Side-chain replacements in a minibinder against HicB

The target is HicB, from a HicB family toxin-antitoxin system.

Target sequence: MHIYKVNVTRDEDAWMVEVPAIHRVTQALNLKEVDTMAKDLINIMTEEPVDTLQLDVHVQLPETVEAHMAESKRQRELADESSRKAAAESRLAAKTLHGMGVTLRDIGTMLGISYQRAHQLVNA

Starting binder: MSKEERRAQFFAGMYLELAIESALGENYEKAVRLFRRARKALEEAKGSPELLEYVEKKLEKLEKKVKA

Every structure and every effect on binding described here is computed, not measured.

Is the pair of replacements K30A and L34G worth making in the starting binder?

Prediction: Probably not; binding is expected to fall sharply. Both residues sit in helix 2 against target I44, and K30 hydrogen-bonds to its backbone. The mutant cannot be placed reliably on the target, perhaps because the smaller residues give up this packing and glycine weakens the helix.

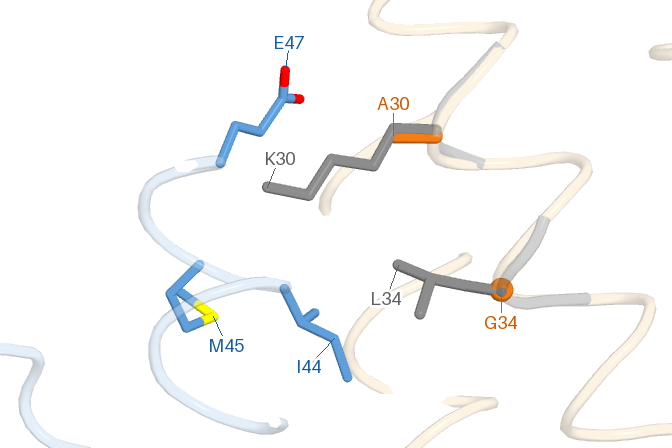
K30A and L34G laid onto the earlier pose, with old side chains gray, new ones orange, and target I44, M45 and E47 blue. Each close-up shows one of several predicted models, with close polar atoms joined by dashes; the text goes by what most predictions agree on, which may be fewer bonds.

Suppose F10R and F11K are present. Does the starting design become a poorer binder?

Prediction: Yes, a far poorer one in the model. In helix 1, F10 lies against target T26 and Q27, and F11 against target Q27 and M37. No dependable pose emerges without them, suggesting that flexible, charged side chains are poor substitutes for these nonpolar rings.

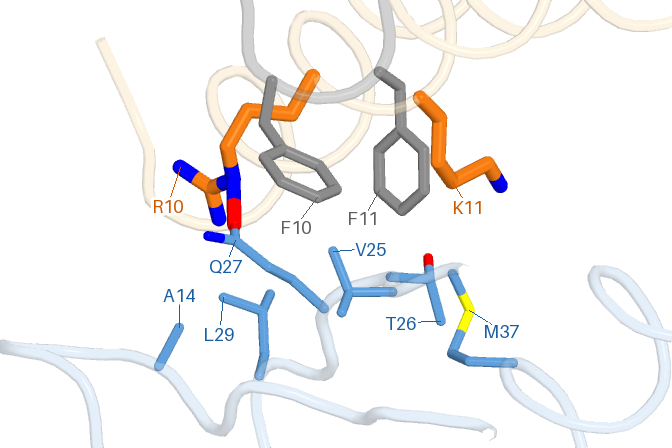
F10R and F11K beside target T26, Q27 and M37.

What is the verdict on G13E with G25A: tighter, looser or the same?

Prediction: Tighter, as computed, and this mutant becomes the current lead. Neither position makes a lasting target contact before or after, so contacts do not explain the gain. Replacing flexible glycines may steady helix 1.

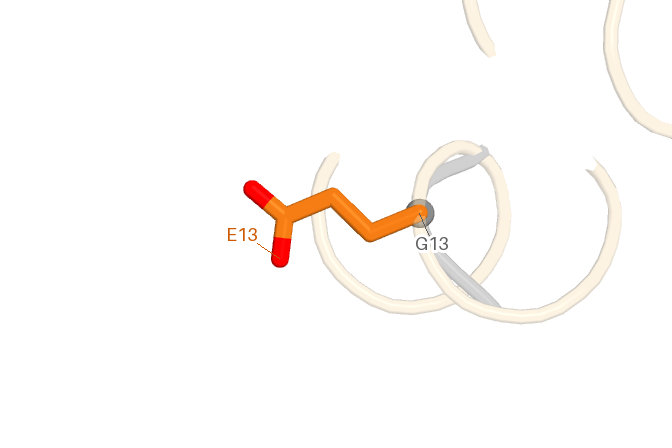
G13E, with no target residue near enough to draw.

Do K3Q, F10V and Y15M together improve on the current lead?

Prediction: No, a large regression is expected. Q3 loses the contact K3 makes with target D13. F10 covers target M16, T26 and Q27, whereas the smaller V10 meets target M37. M15 rests on target I44, which Y15 only grazes. The binder also shifts: its R6 leaves target D13 for L29 and E33, while its R7 leaves those for target T36. Losing the ring may drive this movement, though no replacement is tested alone.

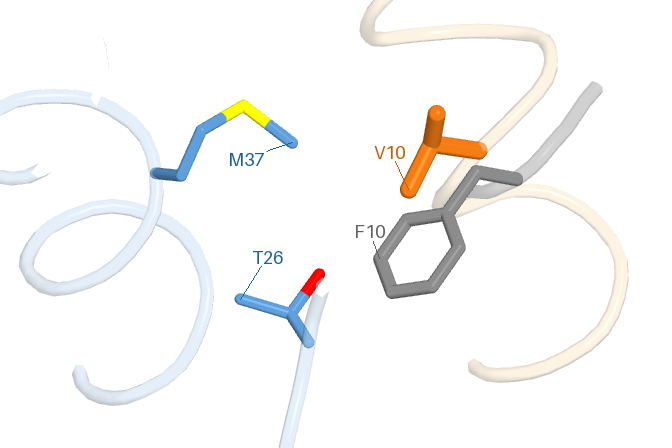
F10V near target T26 and M37, with the old binder laid onto the new pose.

With R7V, M14N and E21D, does binding drop?

Prediction: Yes, modelled binding drops steeply. In the current lead, R7 touches target L29 and forms a salt bridge with target E33, M14 rests on target T26, and E21 pairs with target R24. The mutant has no trustworthy pose; its shorter side chains may miss these partners along helix 1.

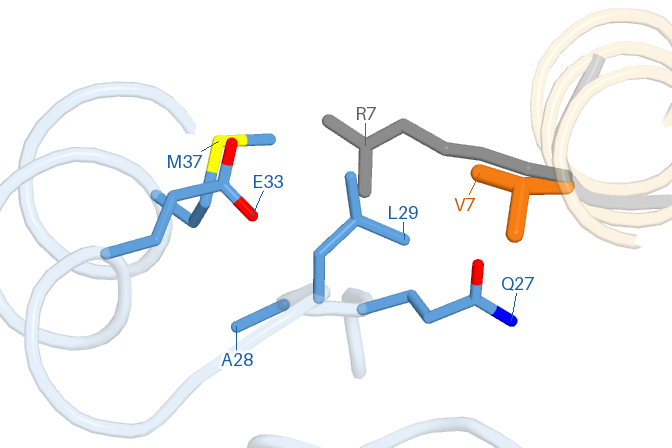
R7V laid onto the earlier pose, near target Q27, L29 and E33.

Does the mutant carrying R7K and F11Y gain or lose affinity?

Prediction: It loses a great deal of computed affinity, and its placement becomes uncertain. Lysine keeps the charge of R7 but lacks its broad, flat tip for engaging target L29 and E33. Tyrosine adds a hydroxyl to the ring that meets target Q27 and M37, where a polar group may be costly to bury. Either could be responsible.

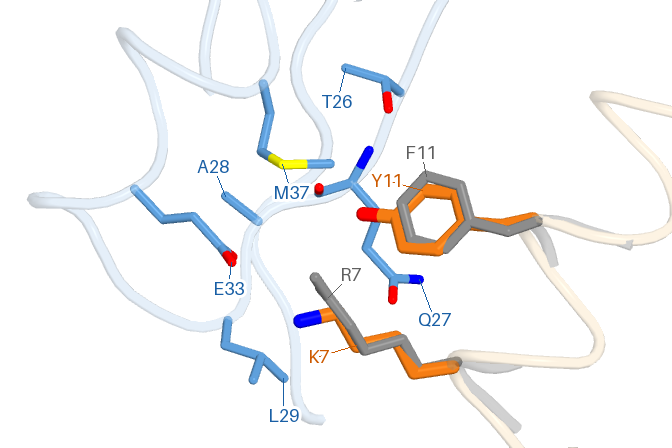
R7K and F11Y laid onto the earlier pose, near target Q27, L29, E33 and M37.

Is it worth introducing L18I and E60K?

Prediction: Probably, yes. A gain in binding is predicted, and both join the current lead. L18 touches target M45, while I18 reaches target I44 as well. Binder M14 gains contact with target L41 and binder E17 forms a salt bridge with target R24, although binder K30 stops packing against I44. Position 60, in helix 3, has no persistent target contact either way, so a better fit of isoleucine is the likelier, though unproven, cause.

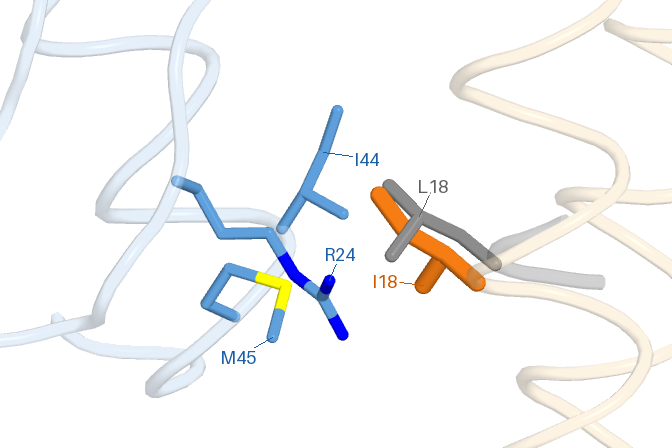
L18I beside target R24, I44 and M45.

Suppose the current lead carries R6E, E17D and K30I. Is it a poorer binder?

Prediction: Yes, it is expected to be much poorer. Reversing the charge at position 6 removes the salt bridge to target D13, and the shorter D17 loses the one to target R24. Isoleucine cannot reproduce the hydrogen bonds from K30 to the backbone of target I44 and M45. Binder K3 now pairs with D13, but the packing gained at binder M14 and I18 disappears, and binder E29 sits near the like-charged target E47.

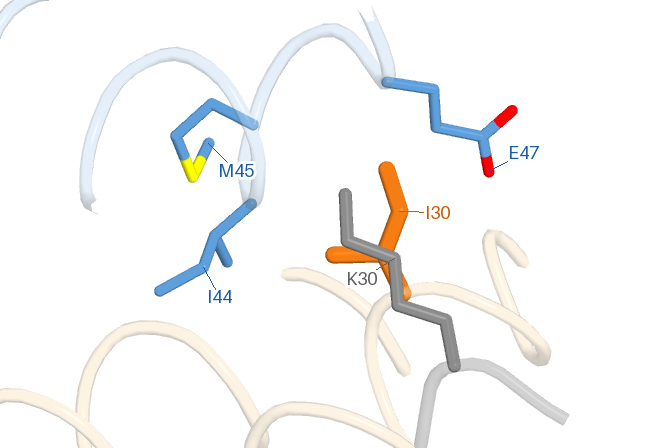
K30I beside target I44, M45 and E47.

Is binding tighter, looser or the same with F11R and R37L?

Prediction: Far looser in the model, with no convincing pose. F11R puts a charge where a ring meets target Q27 and M37. R37L removes a helix 2 arginine that pairs with target D40 and leans on target I44. Each plausibly mismatches its surroundings.

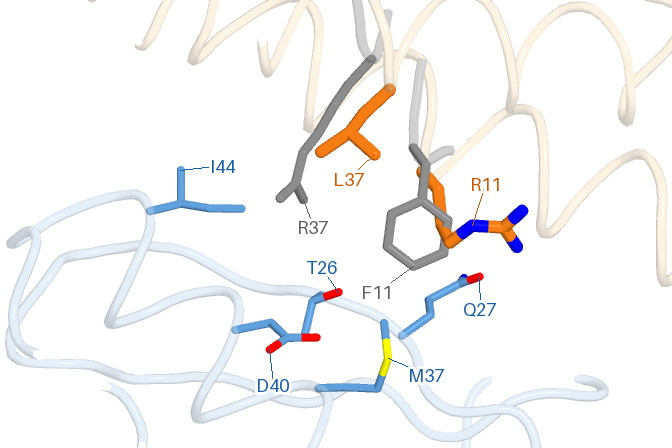
F11R and R37L near target Q27, M37, D40 and I44.

Does F10L with K30R represent an improvement?

Prediction: No, computed binding is much worse, and the pose is unresolved. Leucine may cover target M16, T26 and Q27 less fully than the flat ring does, and the bulkier arginine may not match the way lysine bonds to the backbone of target I44 and M45.

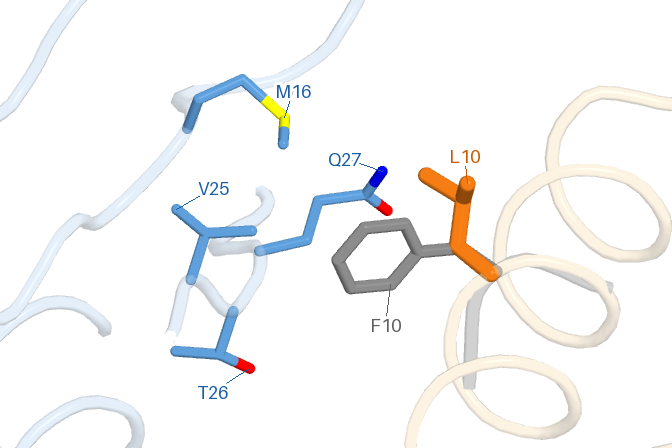
F10L laid onto the earlier pose, near target M16, T26 and Q27.

Consider M14Y with R33Y: does binding drop?

Prediction: Yes, a large drop is expected, and the mutant has no reliable placement. Flexible M14 fits against target T26 and L41, where a rigid ring may be awkward. Y33 lacks the charge that lets R33 pair with target E47.

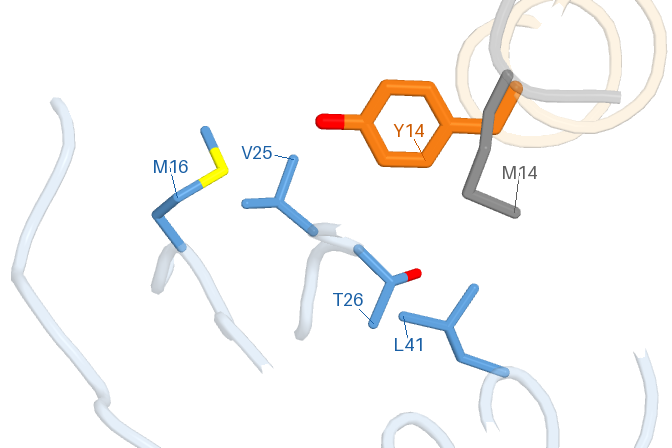
M14Y among target M16, V25, T26 and L41.

Does the combination R7H, F11L and E43I gain or lose affinity?

Prediction: It gains predicted affinity and becomes the current lead. H7 gives up the arginine's salt bridge to target E33 but keeps contact with target L29, adds packing on target Q27 and A28, and hydrogen-bonds to Q27. L11 lets go of Q27 but stays on target M37, suggesting that a nonpolar side chain suffices there without a ring. Position 43 has no lasting target contact in either form. The individual contributions cannot be separated.

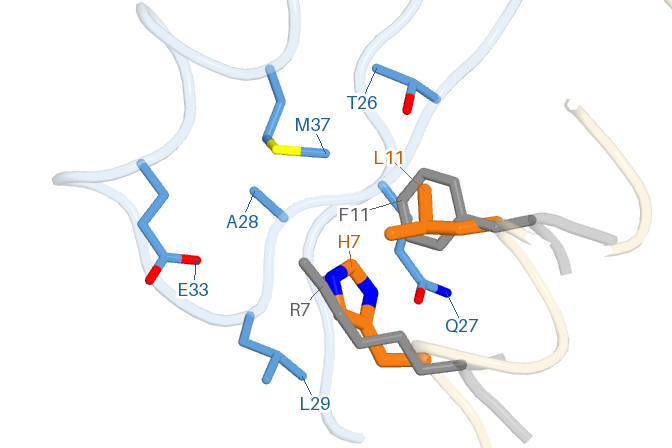
R7H and F11L beside target Q27, A28, L29, E33 and M37.

If R6E, E17Q and K30R are present, does the binder become poorer?

Prediction: Yes, far poorer by computation. E6 loses the salt bridge to target D13 and may repel it. Neutral Q17 only brushes target R24, and R30 skims target I44 and M45 without the lysine's backbone hydrogen bond. Binder I18 also loses contact with I44.

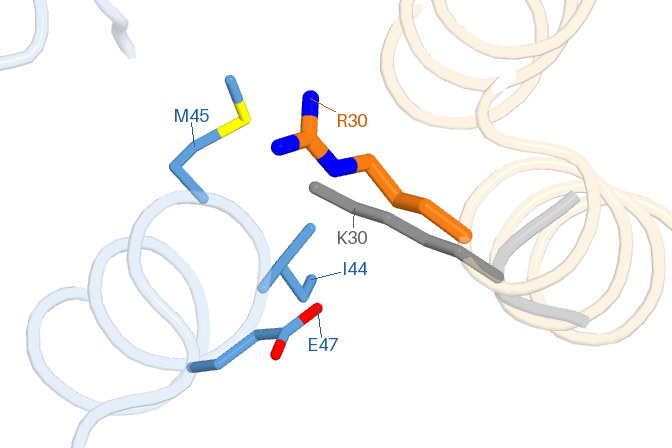
K30R beside target I44, M45 and E47.

What is the verdict on E17T with I20E: tighter, looser or the same?

Prediction: About the same modelled binding, so the current lead stays. T17 loses the salt bridge to target R24, and position 20 has no regular partner before or after. That bridge appears dispensable, perhaps because binder E21 also pairs with R24.

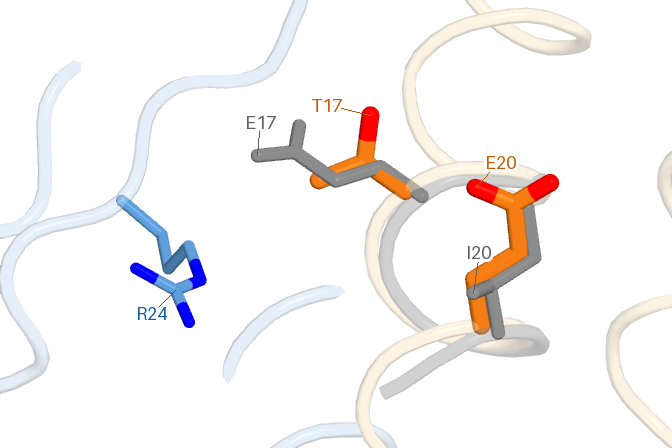
E17T and I20E with target R24.

Do F10L and E21K improve binding?

Prediction: No, a large regression is predicted. L10 keeps target Q27 but loses target M16 and T26, and binder H7 slips off target A28. K21 loses the salt bridge to target R24, whose charge it now shares. Both lost packing and lost charge pairing may contribute.

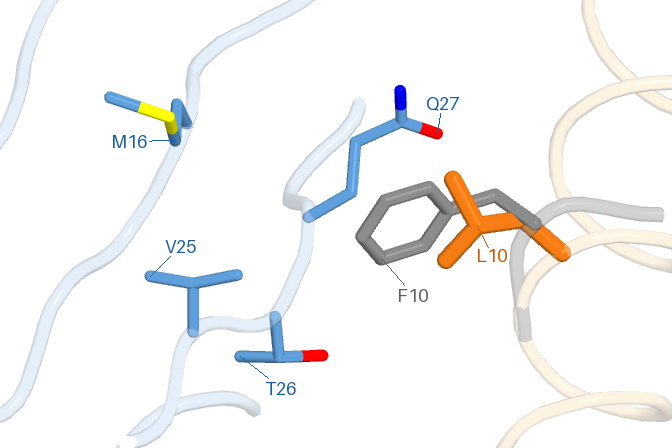
F10L beside target M16, T26 and Q27.

Consider S2T with E17T: does binding drop?

Prediction: No, computed binding holds roughly steady, and neither replacement is kept. Position 2, in a loop, has no stable target contact either way. T17 again gives up target R24 at little apparent cost, suggesting that the earlier E17D and E17Q mutants suffer mainly from their replacements at positions 6 or 30.

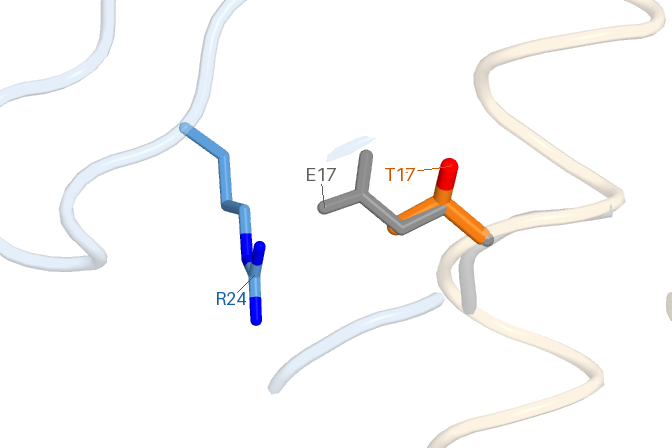
E17T with target R24.

Are Y15G and L34H worth making?

Prediction: Probably not; binding is expected to fall a long way, and no credible pose remains. In the current lead, Y15 and L34 press on target I44 from different helices. Glycine removes a side chain and histidine adds polarity, probably spoiling this nonpolar enclosure.

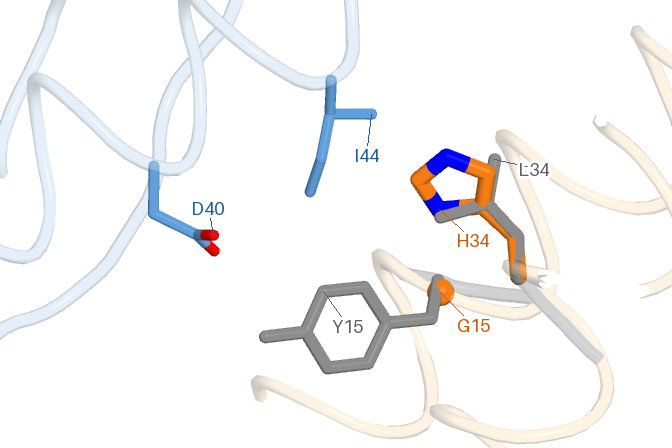
Y15G and L34H laid onto the earlier pose, near target D40 and I44.

Does the mutant with K3V and L34H gain or lose affinity?

Prediction: It loses predicted affinity by a wide margin. V3 still touches target D13 and H34 still touches target I44, but binder R33 loses its salt bridge to target E47, and binder R37 comes away from I44. Histidine may disturb its helix 2 neighbours, though losing the positive charge near D13 could also matter.

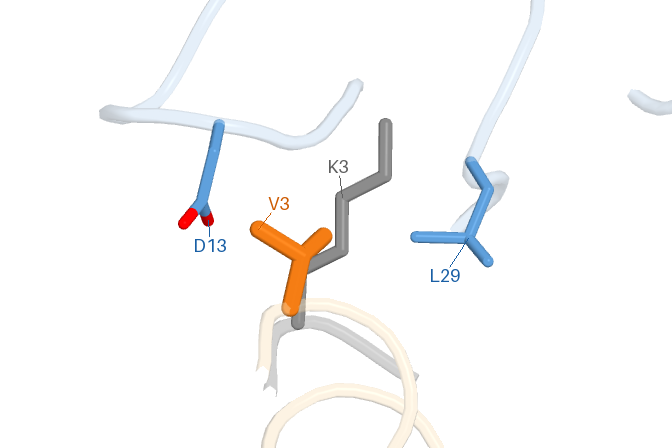
K3V near target D13 and L29.

The best design overall carries R7H, F11L, G13E, L18I, G25A, E43I and E60K. It is predicted to bind far better than the starting binder, with a confidently modelled interface.

Final binder: MSKEERHAQFLAEMYLEIAIESALAENYEKAVRLFRRARKALIEAKGSPELLEYVEKKLKKLEKKVKA

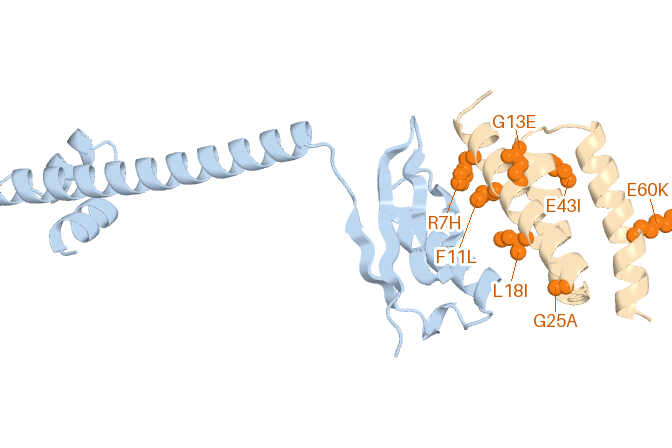
The final complex, with the target pale blue, the binder pale orange and side chains that differ from the start as orange spheres.

The predictions favor a nonpolar centre built from helices 1 and 2. Binder F10 spreads an aromatic ring over target M16, T26 and Q27, L11 meets target M37, and flexible M14 lies on T26. Binder Y15, I18 and L34 surround target I44, with I18 also reaching target M45.

Around that centre, they favor matched polar partners: binder H7 hydrogen-bonding to target Q27, and binder K30 to the backbone of target I44; binder arginines 6, 33 and 37 facing target D13, E47 and D40, respectively; and binder E21 facing target R24. The salt bridge from binder E17 appears optional.

They disfavor smaller or charged residues at binder position 10, polar groups at 11 or 34, glycine at packing positions, reversed charges at 6 or 21, and replacing K30, even with arginine. Because every mutant combines replacements, these preferences for single positions remain inferences.